# Substitutions in a minibinder against a winged helix-turn-helix protein

The target is a winged helix-turn-helix domain-containing protein from Gammaproteobacteria.

Target sequence: MEFLDFGDMPKMTPIIGKLPKLGTNKADILMFLLSGDQPTNKQMGNKLDCVSSAARICELRQDGWLIEAHKIPYRTEMGKDVYYCKYYLMNLQDVLTHPRVQQFIEWHRKRKQ

Starting binder sequence: MREAKELLKELKKAKNPYEAQKVYKKFIKKYGSDGVNLLAHADEGKVTLENGEKMAMAFRKMKDPKLYNAFLELFELIKELQ

Structure prediction before any mutation:
Amino acid sequence: MEFLDFGDMPKMTPIIGKLPKLGTNKADILMFLLSGDQPTNKQMGNKLDCVSSAARICELRQDGWLIEAHKIPYRTEMGKDVYYCKYYLMNLQDVLTHPRVQQFIEWHRKRKQ
Amino acid sequence: MREAKELLKELKKAKNPYEAQKVYKKFIKKYGSDGVNLLAHADEGKVTLENGEKMAMAFRKMKDPKLYNAFLELFELIKELQ
Repeated sequence: MEFLDFGDMPKMTPIIGKLPKLGTNKADILMFLLSGDQPTNKQMGNKLDCVSSAARICELRQDGWLIEAHKIPYRTEMGKDVYYCKYYLMNLQDVLTHPRVQQFIEWHRKRKQ
Repeated sequence: MREAKELLKELKKAKNPYEAQKVYKKFIKKYGSDGVNLLAHADEGKVTLENGEKMAMAFRKMKDPKLYNAFLELFELIKELQ
């Protein structure tokens, strides 16, 4: 049999990390990233009452999550060029298609604040 | 600028998730999330002689020449190892 097959892209599972236990600071930080807000360390600390968000980001990276820091430059009143970092999932749109991530999001939402 | 086959070789040498993540970050910057999914797929042995031609057509259809060439590099490496 001969004919061209223009079939769909072979199914490739998006890269995700180990899903953290619900109710932990890691889970809350992961949800923050999954929302697409690109939080800074200060925003994560303030909103999630998390003393060491940088440590939780490190643990999430070790769990396999593709988390990058986006440097955002700004200039102080003194004219000094500095920056702060926003964190984000590099493959967020792919991650959101993963069935286990969708389940995690659903279960996280069902937990009442 | 590294070729896709060299990044797959690096990934196979990774001893822990952190080292693998460094390879994935290099690949995603050059080829996007579809590229990193391809690299992981290839590392898992899921690009084979049997499905490689169909995968090539699928990647060509995406109209992303860099990603298509990355696939061809990985497929050639896989053919050499078979």

All structures and binding effects described here are inferred by computation, not observed in experiments.

## 1. Ile28 to His

Binder Ile28, in helix 2, rests against target Met90 and Asn91. With histidine here, the design ranks lower than the reference, the best design so far and at present the starting sequence. No reliable complex is predicted. A flat, polar ring probably suits Met90 less well than an aliphatic side chain.

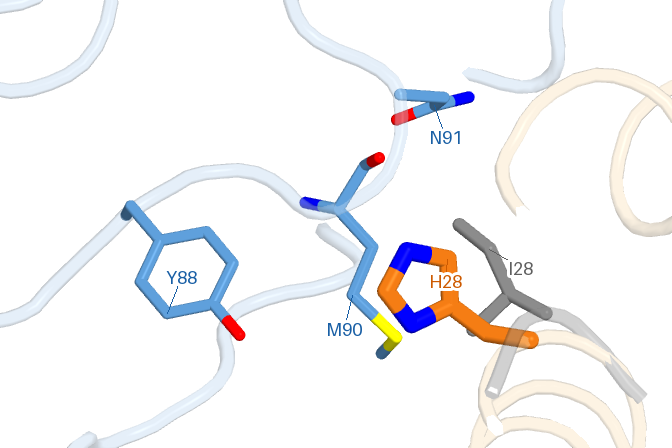
Ile28 to His beside target Tyr88, Met90 and Asn91, with the old side chain gray, the new one orange and target residues blue. In every panel, a dashed line is a polar contact in that particular model; the description keeps to bonds found in a majority of the models.

## 2. Phe59 to Ala

Alanine replaces binder Phe59, which lies against target Met9 and Met12 from helix 4. The substitution is expected to hurt, and the binder's placement becomes uncertain. A methyl group likely cannot cover the methionines as the aromatic ring does.

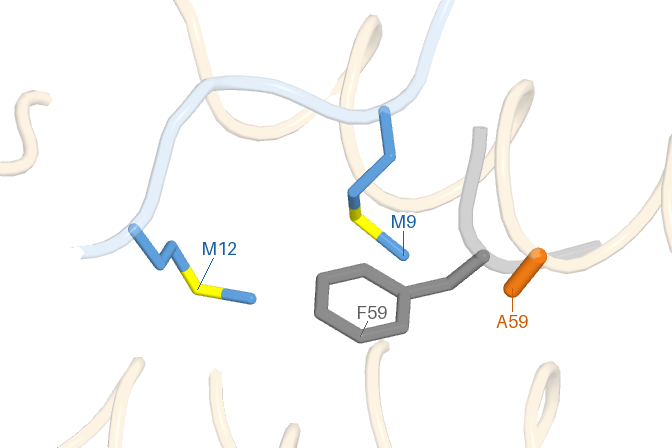
Phe59 to Ala, overlaid on the reference pose, with target Met9 and Met12.

## 3. His41 to Gly

Binder His41, in helix 3, contacts target Met12. The glycine design ranks lower and has no dependable pose. Glycine offers Met12 no side chain and may also loosen the helix.

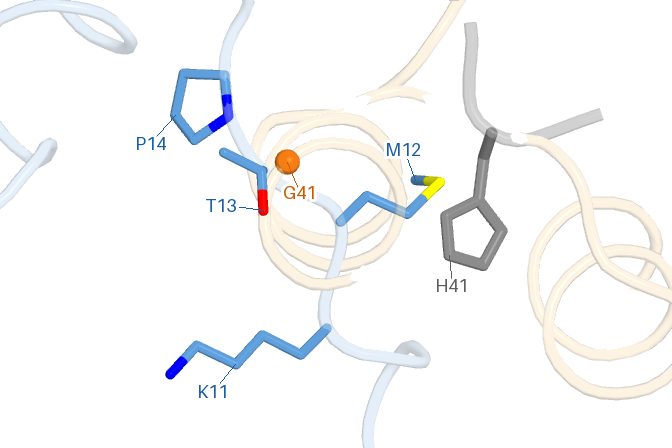
His41 to Gly, overlaid on the reference pose, with target Lys11 through Pro14.

## 4. Ala58 to Arg

Arginine replaces binder Ala58, a helix 4 residue touching target Met9. This is expected to hurt. The complex is poorly defined, perhaps because a long, charged side chain fits badly into a close nonpolar contact.

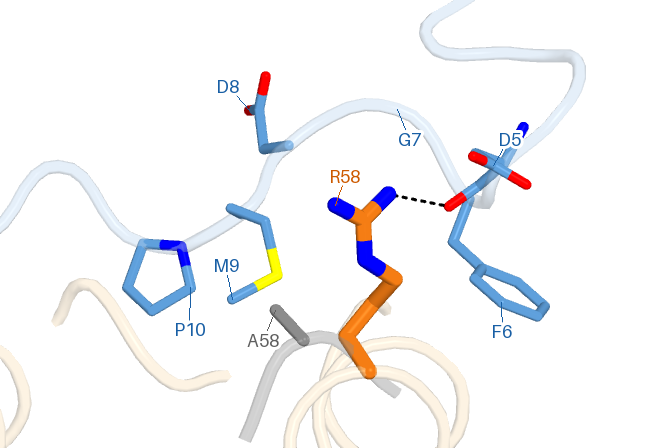
Ala58 to Arg beside target Asp5 through Pro10.

## 5. Asn37 to Ile

Binder Asn37, in helix 3, lies against target Met12 and hydrogen bonds to target Asp94. Isoleucine ranks lower, with no clear binding arrangement. Its side chain cannot donate a hydrogen bond, which is the likely cost.

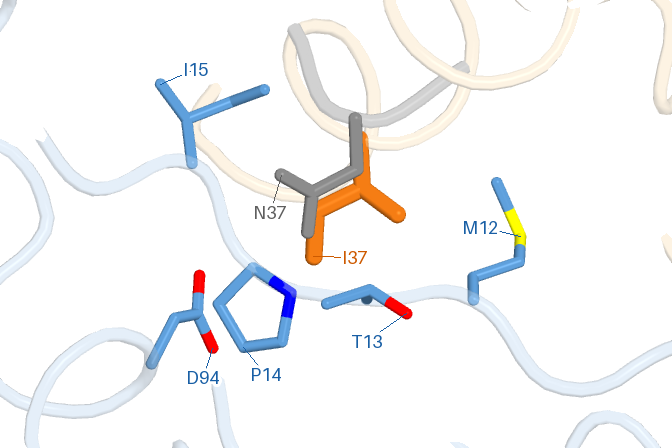
Asn37 to Ile among target Met12, Pro14, Ile15 and Asp94.

## 6. Asp34 to Ile

Binder Asp34, in helix 3, holds its negative charge near that of target Asp94. With isoleucine in its place, the design ranks far higher and becomes the reference. Ile34 only grazes target Met12, so the predicted gain probably owes more to relief of charge repulsion than to new packing.

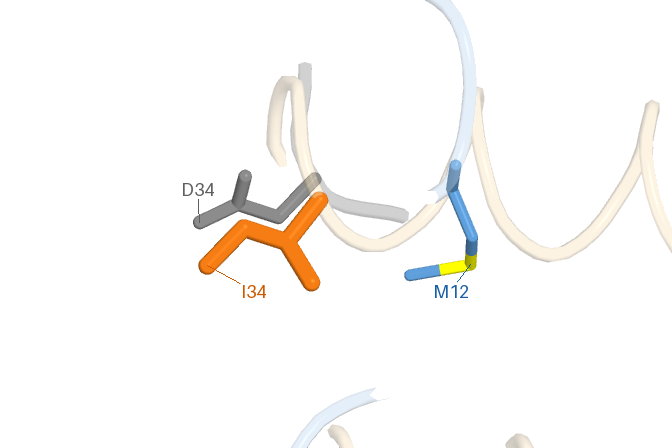
Asp34 to Ile beside target Met12.

## 7. Asn37 to Ser

Serine replaces binder Asn37, which still hydrogen bonds to target Asp94 in the new reference. The substitution is expected to hurt greatly, and no trustworthy pose emerges. Serine can donate a hydrogen bond but may be too short to reach the carboxylate.

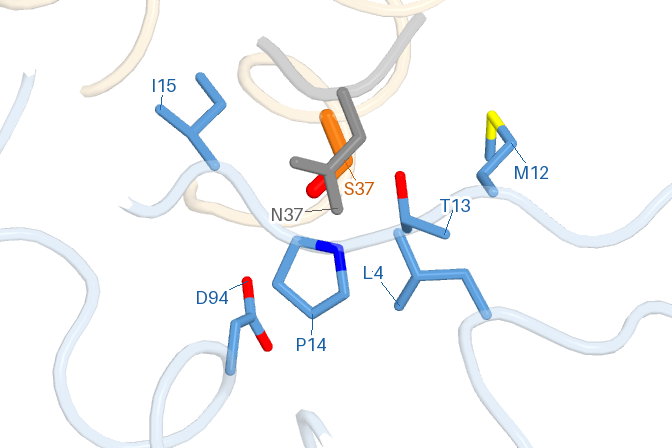
Asn37 to Ser among target Leu4, Met12, Pro14 and Asp94.

## 8. Lys54 to Met

Binder Lys54, in helix 4, has no consistent contact with the target. Methionine here ranks lower. It just brushes target Phe6, and the contacts do not explain the decline.

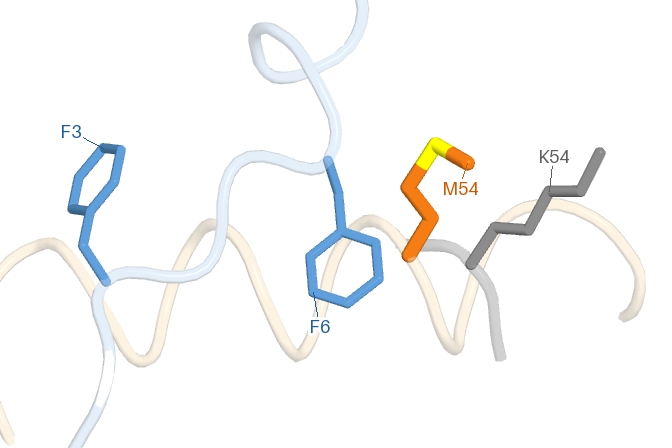
Lys54 to Met near target Phe3 and Phe6.

## 9. Asn37 to Leu

Binder Asn37, the hydrogen bond partner of target Asp94, becomes the similarly sized but nonpolar leucine. The design ranks lower. Leu37 settles against target Met12 and Pro14, and binder Gln21, Ile34 and Met55 gain contacts with target Gly64, Leu4 and Met9, respectively. However, the hydrogen bonds to target Asp94 and Trp65 disappear, and binder Val36 and Leu38 lose touch with target Ile15 and Met12. The added packing apparently cannot offset these losses.

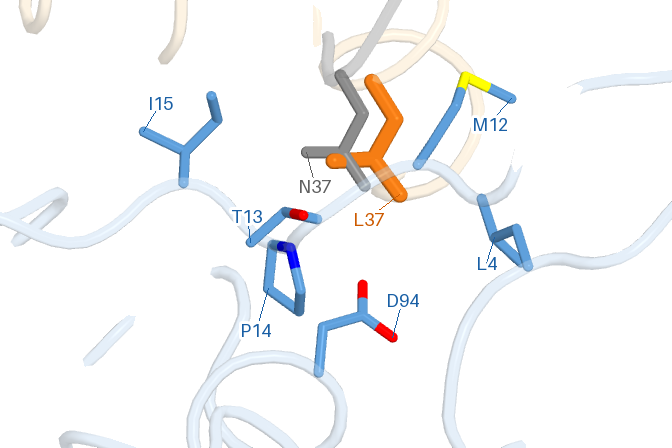
Asn37 to Leu among target Leu4, Met12, Pro14 and Asp94.

## 10. Ile28 to Thr and Ser33 to His

Threonine replaces binder Ile28, which contacts target Met90 and Asn91, and histidine replaces binder Ser33, which meets target Asp94 from helix 3. Together they rank far lower, leaving the pose unresolved. Less nonpolar surface at position 28 or crowding at position 33 could be responsible, but the effects cannot be separated.

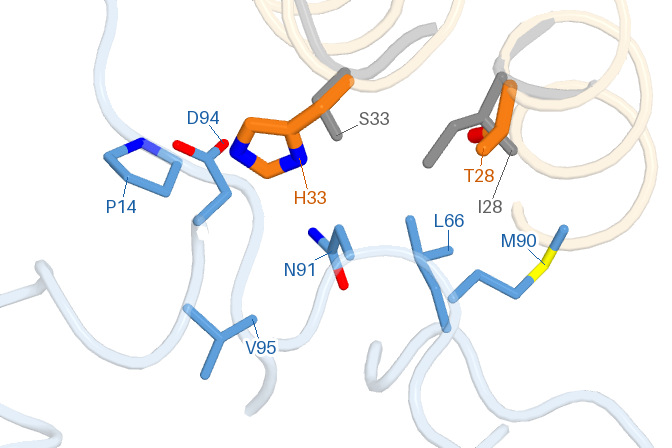
Ile28 to Thr and Ser33 to His, overlaid on the reference pose, with target Met90, Asn91 and Asp94.

## 11. Ile34 to Val

Binder Ile34, in marginal contact with target Met12, is shortened to valine. The ranking is essentially unchanged, and the reference keeps isoleucine. Val34 touches Met12 just as lightly, supporting the idea that losing the negative charge matters more than the exact side chain.

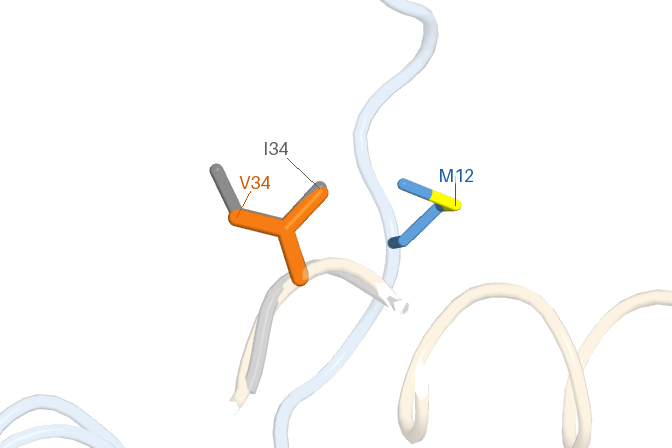
Ile34 to Val beside target Met12.

## 12. Asn37 to Ile with Ile34 present

Isoleucine again replaces binder Asn37, the partner of target Asp94, now in a binder carrying Ile34. The design ranks far lower and cannot be placed with confidence. Removing the nearby repulsion does not appear to make the hydrogen bond dispensable.

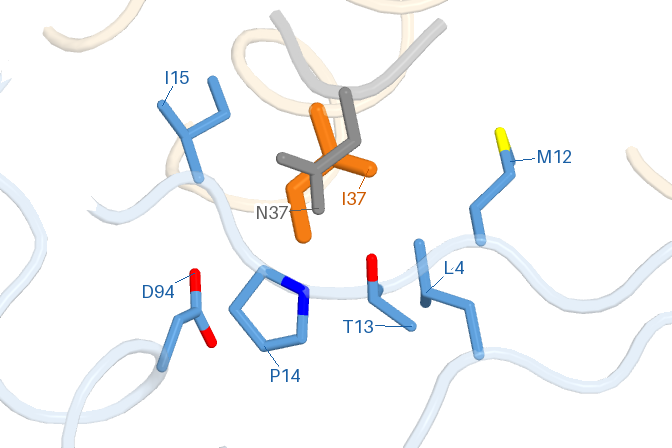
Asn37 to Ile among target Leu4, Met12, Ile15 and Asp94.

## 13. Pro17 to Ala and Lys25 to Leu

In binder helix 2, Pro17 becomes alanine and Lys25 becomes leucine. Pro17 contacts target Gln62. Lys25 forms a salt bridge with target Glu68, hydrogen bonds to the backbone of target Ile67 and touches target Met90, but also sits near the positive target Arg61.

The pair is expected to help, and both substitutions enter the reference. Leu25 lies against target Leu66 and Met90, while Ala17 skims target Gln62, Asp63 and Gly64. Binder Tyr18 and Gln21 gain contacts with target Arg61 and Gly64, respectively, and binder Lys29 loses its contact with Met90. Nonpolar packing and reduced repulsion may outweigh the lost polar bonds, although neither substitution can be credited alone.

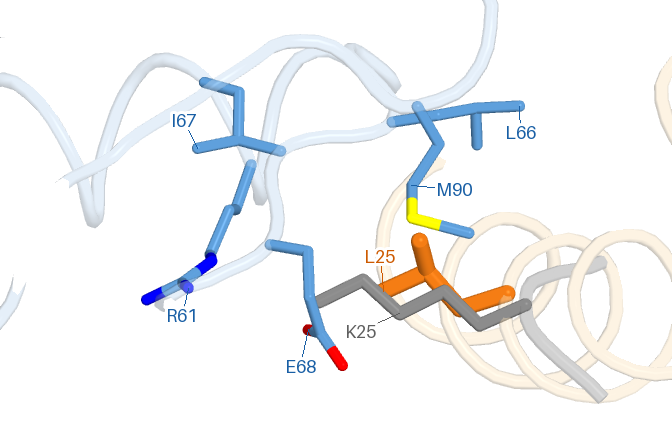
Lys25 to Leu among target Arg61, Leu66, Ile67, Glu68 and Met90.

## 14. His41 to Val

Valine replaces binder His41, which rests on target Met12. This is expected to hurt substantially. Val41 contacts target Pro10 instead. In binder helix 4, Phe59 trades target Met9 for Met12, and Ala58 loses Met9 as Met55 gains it. Taken with the glycine result, this suggests that histidine fills space that smaller residues cannot, helping to position the target loop.

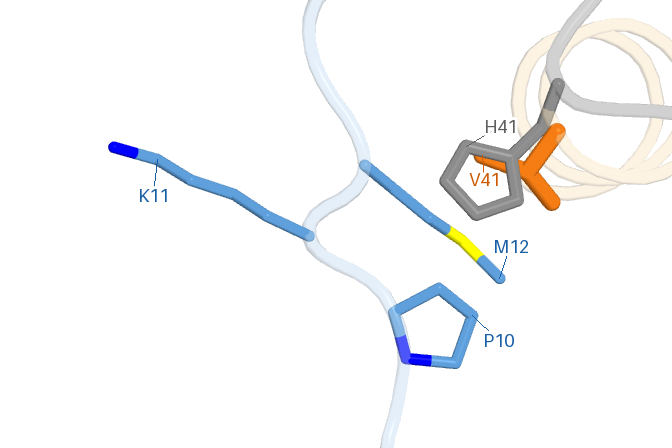
His41 to Val beside target Pro10, Lys11 and Met12.

## 15. Gln21 to Ser

Binder Gln21, in helix 2, contacts target Arg61, Gly64 and Leu66 and hydrogen bonds to the backbone of target Trp65. The serine design ranks higher and is carried forward as the reference. Ser21 retains only the Gly64 contact, so the contacts do not account for the gain. A small residue may simply sit more easily against this loop.

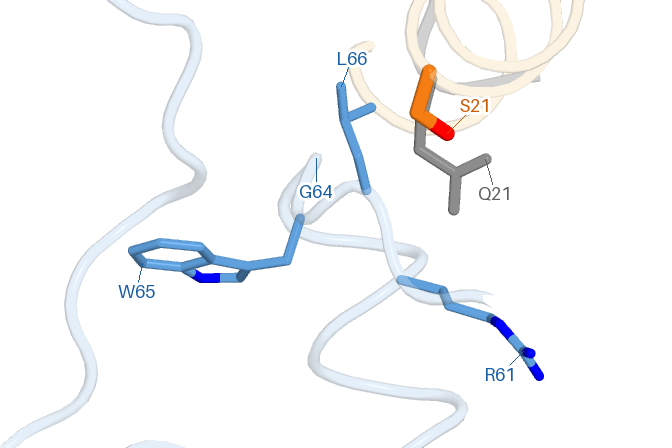
Gln21 to Ser among target Arg61, Gly64, Trp65 and Leu66.

## 16. Lys61 to Trp

Tryptophan replaces binder Lys61, a helix 4 residue without a persistent target partner. The design ranks lower, even though Trp61 reaches target Phe6. The cause is unclear, but as at position 54, a new contact with Phe6 brings no net predicted benefit.

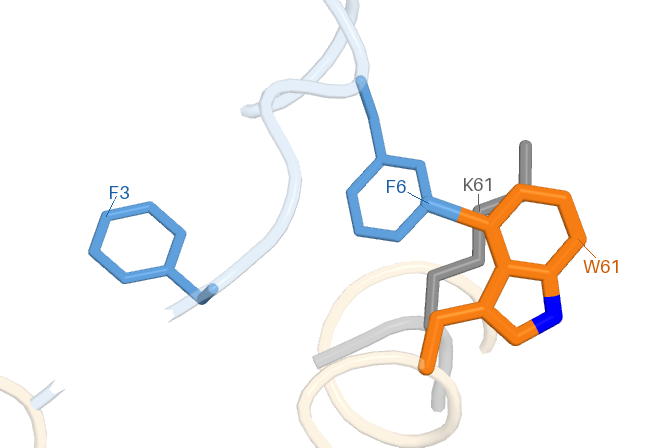
Lys61 to Trp near target Phe3 and Phe6.

## 17. Asn37 to Glu

In the current reference, binder Asn37 touches target Met12 and hydrogen bonds to target Asp94. Glutamate here is expected to hurt greatly. Glu37 lies along target Met12, Thr13 and Pro14, and binder Ser33 gains a hydrogen bond to Asp94. However, a negative charge now replaces the amide donor beside Asp94, which probably outweighs these additions.

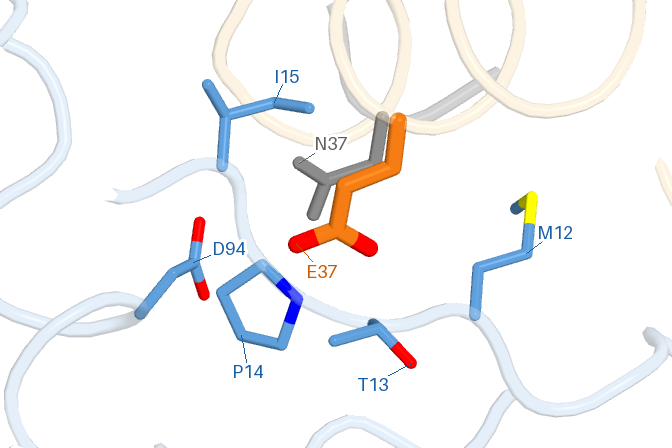
Asn37 to Glu among target Met12, Thr13, Pro14 and Asp94.

## 18. Ser33 to Tyr

Binder Ser33, now in faint contact with target Asn91 and Asp94, becomes tyrosine. The design ranks far lower and yields no credible pose. The ring may be too bulky for this site, a reading compatible with the earlier design containing His33.

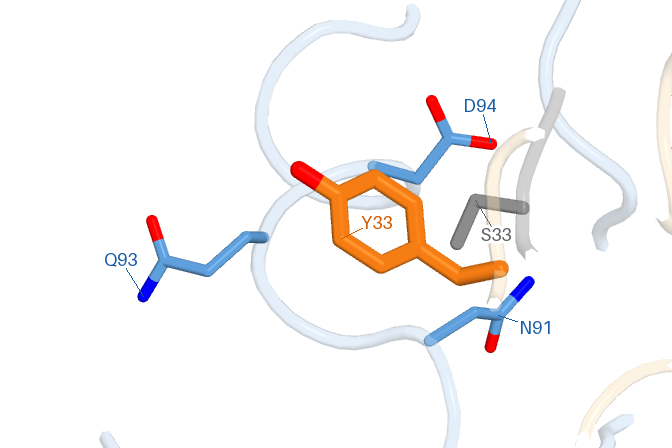
Ser33 to Tyr beside target Asn91, Gln93 and Asp94.

## What the predictions favor

Design 15 is the best overall and ranks far higher than the start, with a confidently predicted interface. It carries Pro17 to Ala, Gln21 to Ser, Lys25 to Leu and Asp34 to Ile.

Final binder sequence: MREAKELLKELKKAKNAYEASKVYLKFIKKYGSIGVNLLAHADEGKVTLENGEKMAMAFRKMKDPKLYNAFLELFELIKELQ

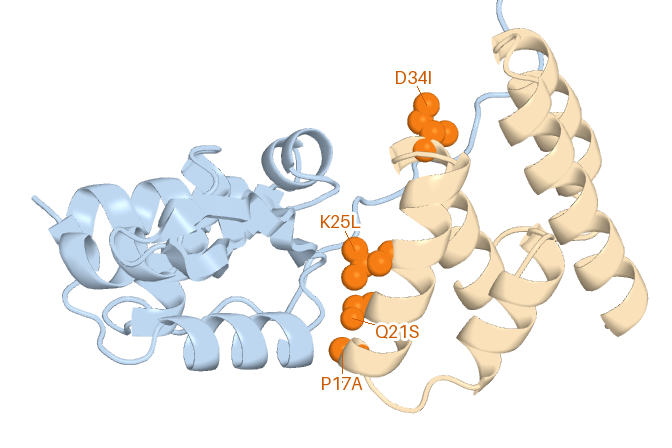
The final complex, with the target pale blue, the binder pale orange and side chains that differ from the start shown as orange spheres.

The predictions favor a largely nonpolar binding face. From binder helix 2, Tyr24, Leu25 and Ile28 together cover target Ile15, Leu66 and Met90, flanked by binder Tyr18 against target Arg61 and Gln62 and a salt bridge from binder Lys29 to target Glu68. From helix 3, Val36 and Ala40 meet target Ile15, while Leu38 and His41 meet target Met12. From helix 4, Met55, Ala58 and Phe59 cover target Met9 and Pro10. Among the residues compared, the rings of His41 and Phe59 are preferred, as are small side chains at binder positions 21, 33 and 58.

Near target Asp94, the predictions favor asparagine at binder position 37, apparently as a neutral hydrogen bond donor of suitable length, and an uncharged residue such as isoleucine or valine at position 34. They disfavor acidic side chains at either position, polar replacements for binder Ile28, and trading the lysines at binder positions 54 and 61 for hydrophobic residues that reach toward target Phe6.